User: A lone tryptophan sits in the mostly helical site on this HPt domain-containing protein from Bacteroidota. How does a nanobody meet it?

Target: MATAEGDALVLDRDWLEGLVSDDSSILVELTQLFEEQSVALAGMLEQGAGCGDVMALRAAAHKLKGSAASMGLRSLSGQLEGLEKLLDAGGMSQEVVAQRCEGVRRELDAAIGELRDYVELRTKNE

Starting nanobody: DVQLVESGGGLVQPGGSLRLSCAASESISEYEPIAWYRQGPGEQRELVAVILTPDFIYYADSVKGRFTISRDNAKNMVYLLMSNLRPEDTAVYYCNRRNRDPWGQGTQVTVSS

The predicted pose of the binder on its target:
């Protein structure tokens, strides 16, 4: 059976609609805040993977997972949950961790793209 | 079904403070955003603040620097600390999960000299 991460949406738009309702400016601000936070956290993941700093990796993954989940970014949050589990299990090679961080970066890029597309759709319709 | 119950409203003078409470009837996921909304006389309900995570919080521009949202998951509570209150903050305040739960009765905040 496929994991939820493999079948998950990039962005659950219905999730966000409850917060932003008729005010697309909130969506713009949330998206900007998420982009700033996630770029910083992704950098920390990549640096931690490069130097083998499991504590830094775990902390960054945990924070980014929470932000992604709260924004309805299902595929990204699932990838980060998988990374957390990998780090908690221990004993994994630096190459496996780096591969997982690369997957997270790809999902983050997709997530930001989907958020920007949603912002554009909402602002054009207003 | 989760019920969210607002309390802590009252009458205060301009410049005063209040702390509103939002009690959930059962545990809510730590990743579920919980928000405070308000509806002034003759106005539509508007978003005031959202706590997404402890490190990821949104405030409406009208309340930035004056209001603080916080969350205690162990107690199933969300709080809104309101400082330096102004007459335009007069409203019924509601808490909700992404505008998806039935709206409660809210708690009235009246800022009057």
């Amino acid at each position: 059976m496929a994991t939820a991460e493999g079948d998950a949406l990039v962005l659950d738009r219905d999730w966000l609609e409850g917060l932003v309702s008729d005010d697309s400016s909130i969506l713009v601000e949330l998206t900007q805040l998420f982009e700033e936070q996630s770029v910083a956290l992704a950098g920390m993941l990549e640096q931690g993977a490069g130097c083998g700093d499991v504590m830094a990796l775990r902390a960054a993954a945990h924070k980014l997972k929470g932000s992604a989940a709260s924004m309805g970014l299902r595929s990204l949050s699932g990838q980060l949950e998988g990374l957390e589990k990998l780090l908690d299990a221990g004993g994994m090679s630096q190459e496996v961790v780096a591969q997982r961080c690369e997957g997270v970066r790809r999902e983050l890029d997709a997530a930001i793209g989907e958020l920007r597309d949603y912002v554009e759709l909402r602002t054009k319709n207003e | 079904d989760v019920q969210l119950v607002e309390s802590g409203g009252g009458l205060v003078q301009p410049g005063g403070s209040l702390r509103l409470s939002c009690a959930a009837s059962e545990s809510i996921s730590e990743y579920e955003p919980i928000a405070w909304y308000r509806q002034g006389p003759g106005e539509q309900r508007e978003l005031v603040a959202v706590i997404l995570t402890p490190d990821f919080i949104y405030y409406a521009d009208s309340v930035k620097g004056r209001f603080t949202i916080s969350r205690d998951n162990a107690k199933n509570m969300v709080y809104l600390l309101m400082s330096n209150l102004r007459p335009e903050d007069t409203a019924v305040y509601y808490c909700n999960r992404r505008n998806r739960d039935p709206w409660g009765q809210g708690t009235q905040v009246t800022v009057s000299s």

Expert: Numbering each chain sequentially, the binder's E32, P33 and R98 rest against that tryptophan, target W15. Binder F56 and Y58, in CDR2, cover a largely nonpolar patch including target I26, L30, L33, F34 and M71. All structures here are predicted, and the outcomes are computed from their interfaces rather than measured.

User: What does V50Y + L52N + T53H do to the binder?

Expert: It is predicted to weaken binding. These CDR2 mutations add hydrogen bonds to target G66, S67 and S70, while binder Y31 loses target A69. The new bonds may not repay the cost of burying polar groups.

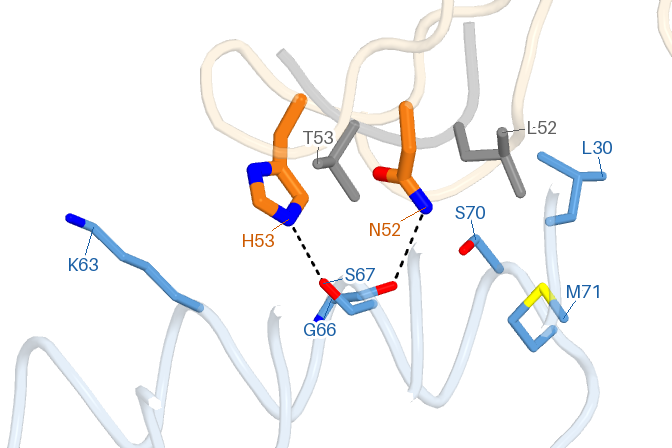
L52N and T53H near target G66, S67 and S70, with old side chains gray, new ones orange and target residues blue. Throughout, dashed lines are the polar contacts of just the one model drawn; the text follows the consensus of the predictions, so the two can differ.

User: And P33L, in CDR1?

Expert: That is a predicted loss too. Proline touches target W15, L19 and S70, whereas leucine keeps only L19.

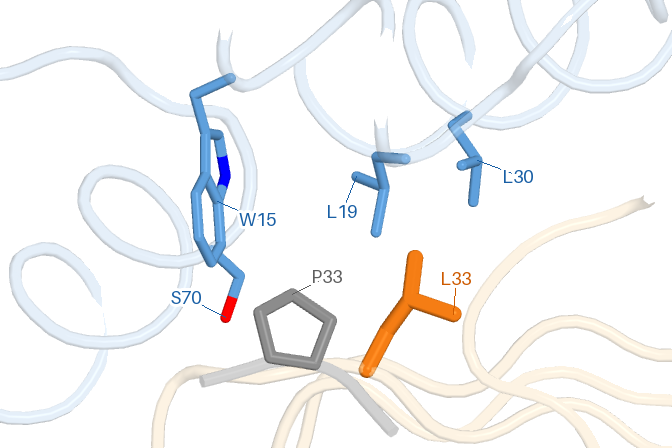
P33L with target W15, L19 and S70.

User: How does E30S + V50L + F56N fare?

Expert: It ranks lower. Binder position 30 contributes little either way, and L50 trades target L19 for L30. Asparagine only grazes the patch where F56 meets target L33, F34, S67 and M71. Losing the ring is a plausible cause, though not isolated.

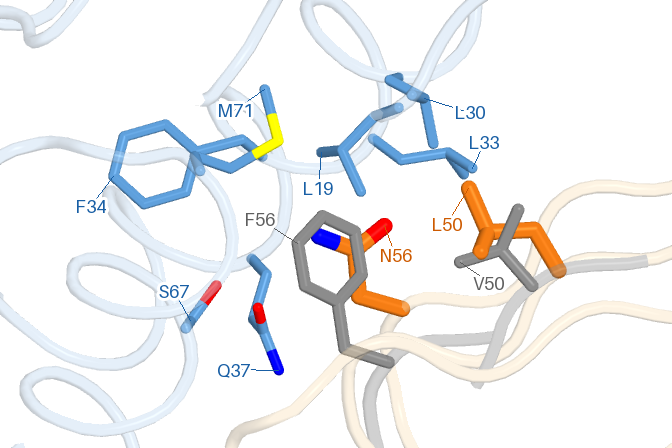
F56N and V50L among target L19, L30, L33, F34 and M71.

User: What about P33Q?

Expert: Predicted binding is essentially unchanged, so the starting design remains the baseline. Like leucine, glutamine keeps only target L19, so these contacts don't explain why it fares better.

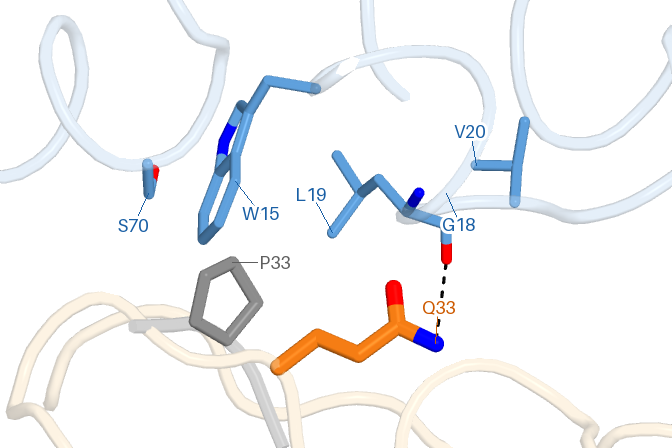
P33Q with target W15, L19 and S70.

User: What comes of S29P + I34M + L52F?

Expert: A predicted gain, and all three enter the baseline. The two CDR1 positions make no lasting target contact before or after. F52 extends leucine's contact with target S70 to L19, L30 and M71. A ring suits those nonpolar neighbours, but this round cannot apportion credit.

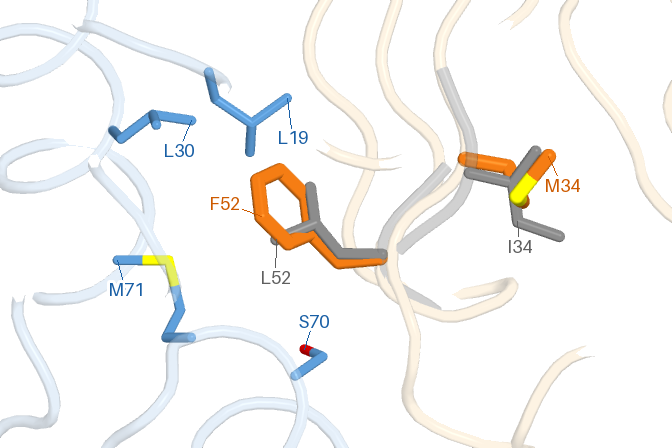
L52F and I34M, with target L19, L30, S70 and M71.

User: From there, P33I?

Expert: It is predicted to bind much more weakly. Isoleucine keeps target W15 and S70 and adds L19, but binder Y31, V50 and F52 lose hold of target S70, L19 and M71, respectively. Its branching close to the backbone may displace these neighbours.

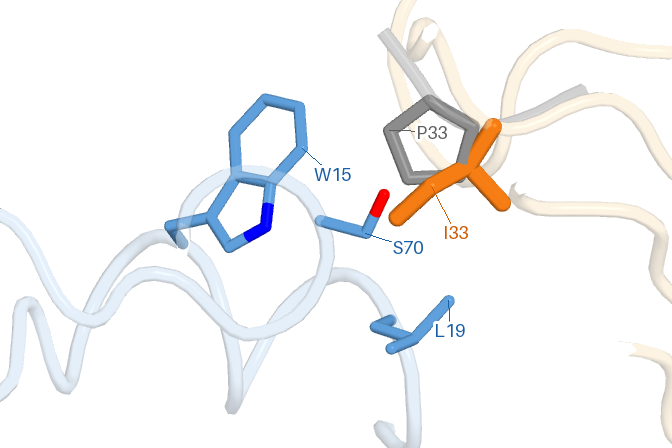
P33I beside target W15, L19 and S70.

User: And E32M?

Expert: Expect a weaker binder. Both side chains lie against target W15, so the contacts offer no explanation. This CDR1 mutation removes a charge without finding another partner.

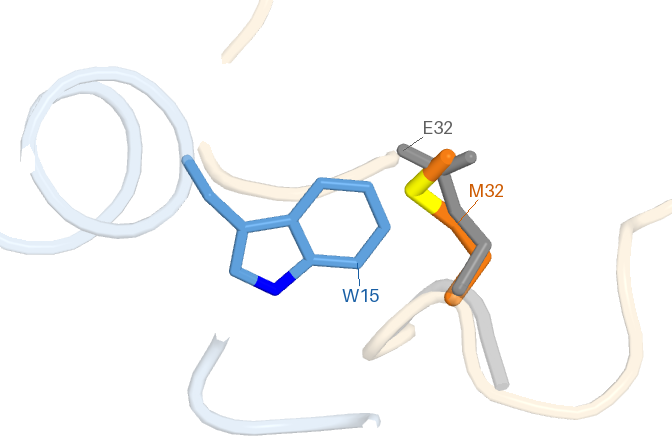
E32M next to target W15.

User: What happens with Y31V + Y58S + N99G?

Expert: The predicted loss is large. V31 keeps target A69 and forms a backbone hydrogen bond to S70, but gives up K65 and G66. S58 hydrogen-bonds to target E29 while losing I26, and G99, in CDR3, only brushes target G18. The new bonds probably cannot replace two broad rings.

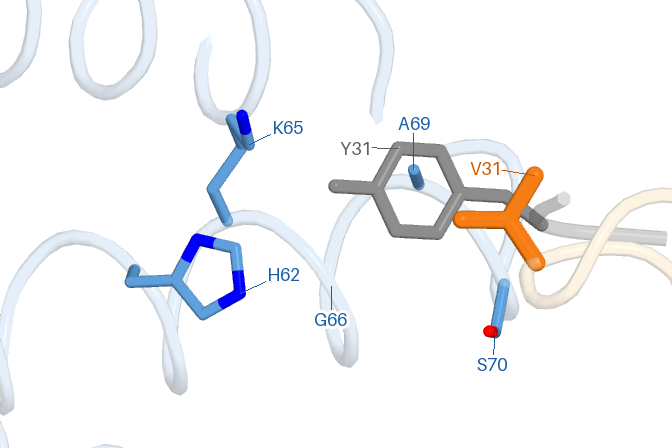
Y31V with target K65, G66, A69 and S70.

User: How about Y31H + D55E + Y58G?

Expert: That ranks far lower. H31 hardly reaches target G66 and S70, and G58 all but leaves target I26, E29 and L30. E55 preserves the backbone hydrogen bond to target Q37. The tyrosines again seem important, though neither is tested alone.

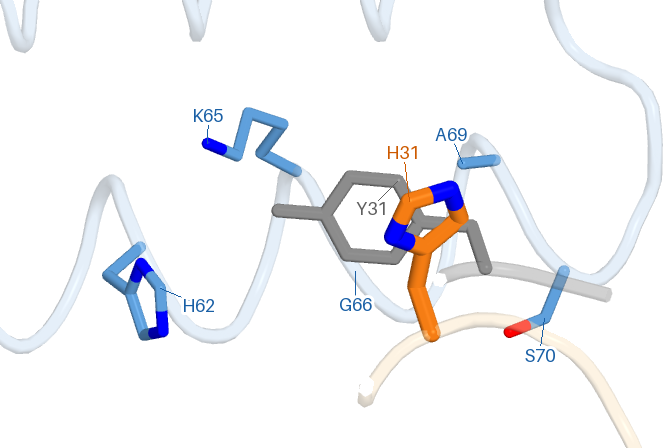
Y31H with target K65, G66, A69 and S70.

User: What does F56W do?

Expert: It is predicted to weaken binding greatly. Tryptophan retains target L33, F34, S67 and M71, but loses Q37, as does the backbone of binder D55. The larger ring may push CDR2 out of position.

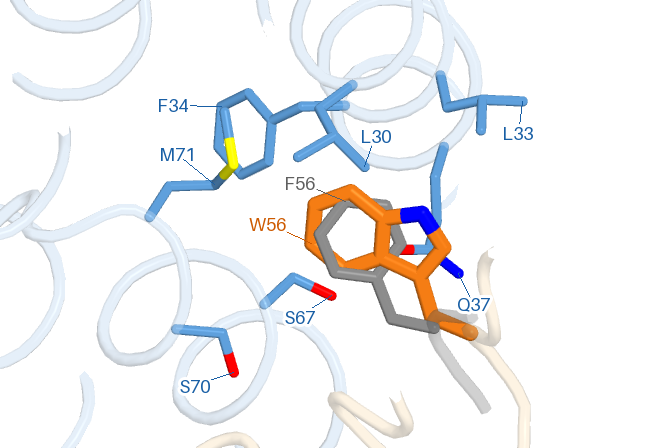
F56W among target L33, F34, Q37, S67 and M71.

User: And the reversion F52L?

Expert: It ranks far lower. Leucine touches target S70 and M71 but misses L19 and L30. This isolates position 52, supporting a role for phenylalanine in the earlier predicted gain.

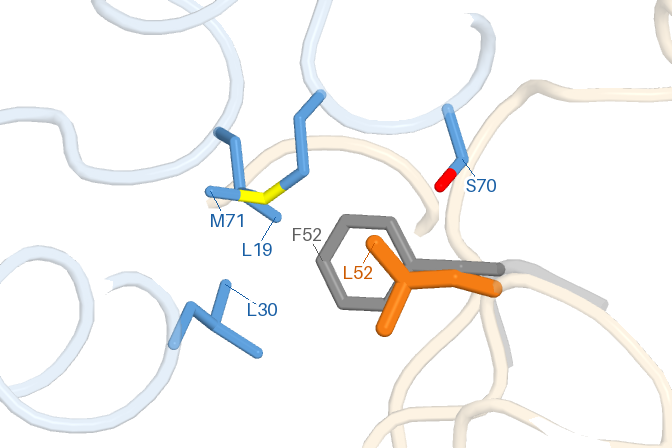
F52L with target L19, L30, S70 and M71.

User: What about V50T + F52Q + D55M?

Expert: A large predicted loss. No reliable binding arrangement emerges, so the new contacts are unknown. The mutations put polar groups where V50 and F52 meet target L19, and alter the residue whose backbone bonds to target Q37.

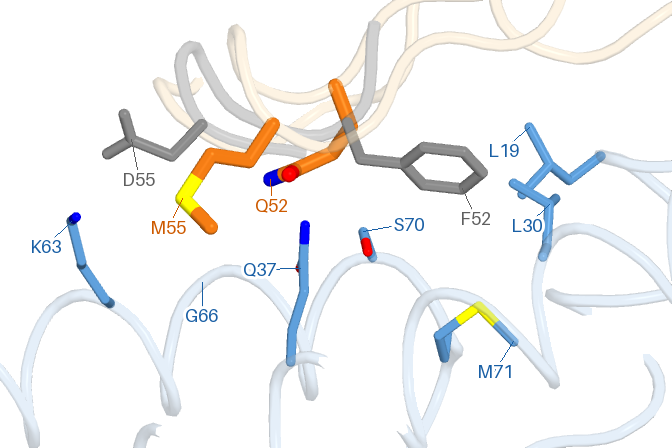
F52Q and D55M near target L19, L30, Q37 and M71.

User: How does F52G + I57Y + R98G do?

Expert: It is expected to be a far weaker binder. G52 loses nearly all the ring's contacts, and position 57 still just skims target L33. Glycine in CDR3 removes arginine's packing against target W15 and L19 and its hydrogen bond to the W15 backbone. Either glycine could be responsible.

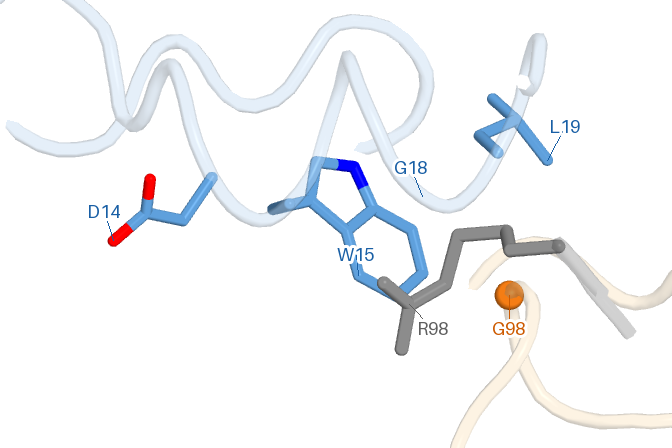
R98G with target D14, W15, G18 and L19.

User: And F52S?

Expert: It is predicted to bind more tightly and becomes the baseline. Serine exchanges the ring's packing for a hydrogen bond to target S70. Binder P33 shifts from target W15 to L19 and L30, and binder V50 from target L19 to I26. A small hydroxyl side chain may let these neighbours settle in while anchoring CDR2.

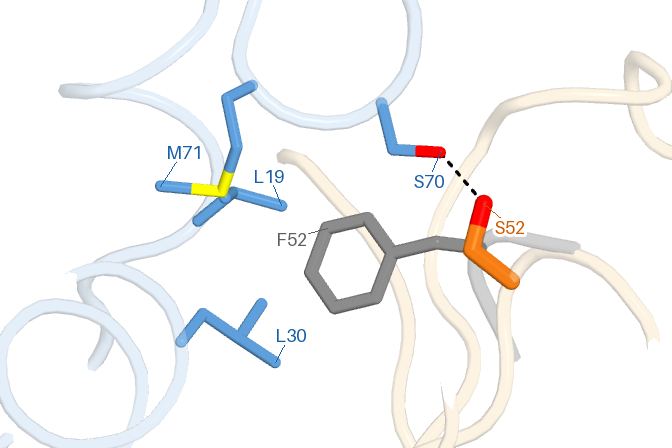
F52S with target L19, L30, S70 and M71.

User: What follows from Y31W + P33W + S52D?

Expert: It ranks far lower, with no trustworthy placement on the target. Tryptophans may crowd the spots where Y31 meets target G66 and A69 and P33 meets target L19 and L30. Aspartate also brings a charge to the position facing target S70, so the causes are entangled.

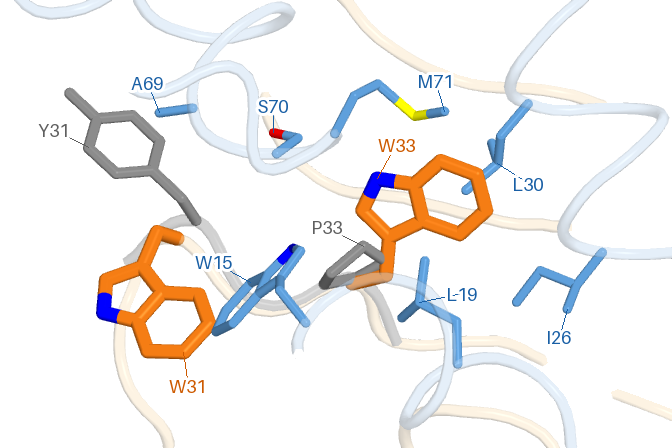
P33W and Y31W laid onto the earlier design's pose, near target W15, L19, L30 and A69.

User: And S52Q?

Expert: Another large predicted loss, again without a dependable model of the complex. Glutamine can hydrogen-bond, but may be too long to reproduce serine's link to target S70. Polarity alone seems insufficient.

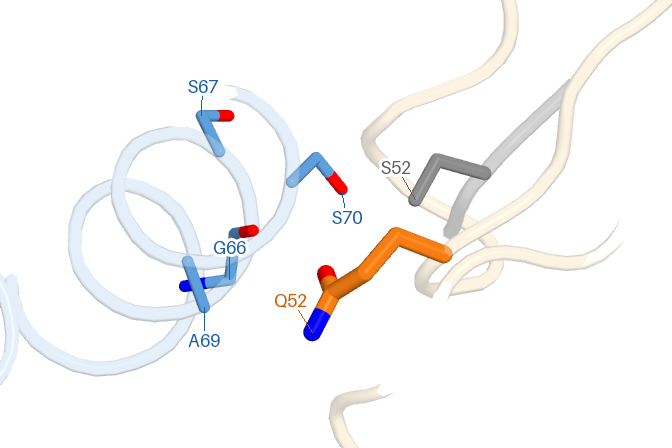
S52Q near target G66, S67, A69 and S70.

User: Which design is best overall?

Expert: The one carrying S29P + I34M + L52S, which ranks far above the start and has a confidently predicted interface.

Its sequence: DVQLVESGGGLVQPGGSLRLSCAASESIPEYEPMAWYRQGPGEQRELVAVISTPDFIYYADSVKGRFTISRDNAKNMVYLLMSNLRPEDTAVYYCNRRNRDPWGQGTQVTVSS

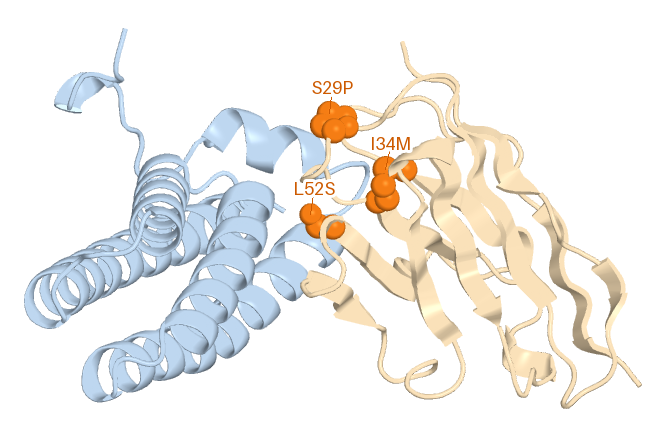
The final complex, with the target pale blue, the binder pale orange and side chains differing from the start as orange spheres.

User: So what does this target want from a binder?

Expert: The predictions favor close nonpolar packing edged with well-placed polar contacts. At binder position 56, they prefer phenylalanine, against target L30, L33, F34 and M71. At 52, serine bonded to target S70 does best, then phenylalanine, so size alone is no guide. Compact P33 and V50 cover target L19, I26 and L30, and glutamate beats methionine at 32, beside target W15.

With less direct evidence, they favor keeping binder Y31 over target G66 and A69, Y58 against target E29, and R98 on target W15 and L19. The final model also pairs framework R45 with target D22 in a salt bridge, which no round tests.

They disfavor tryptophan at binder position 56, leucine or glutamine at 52, leucine or isoleucine at 33, and trading away both tyrosines, even for new hydrogen bonds.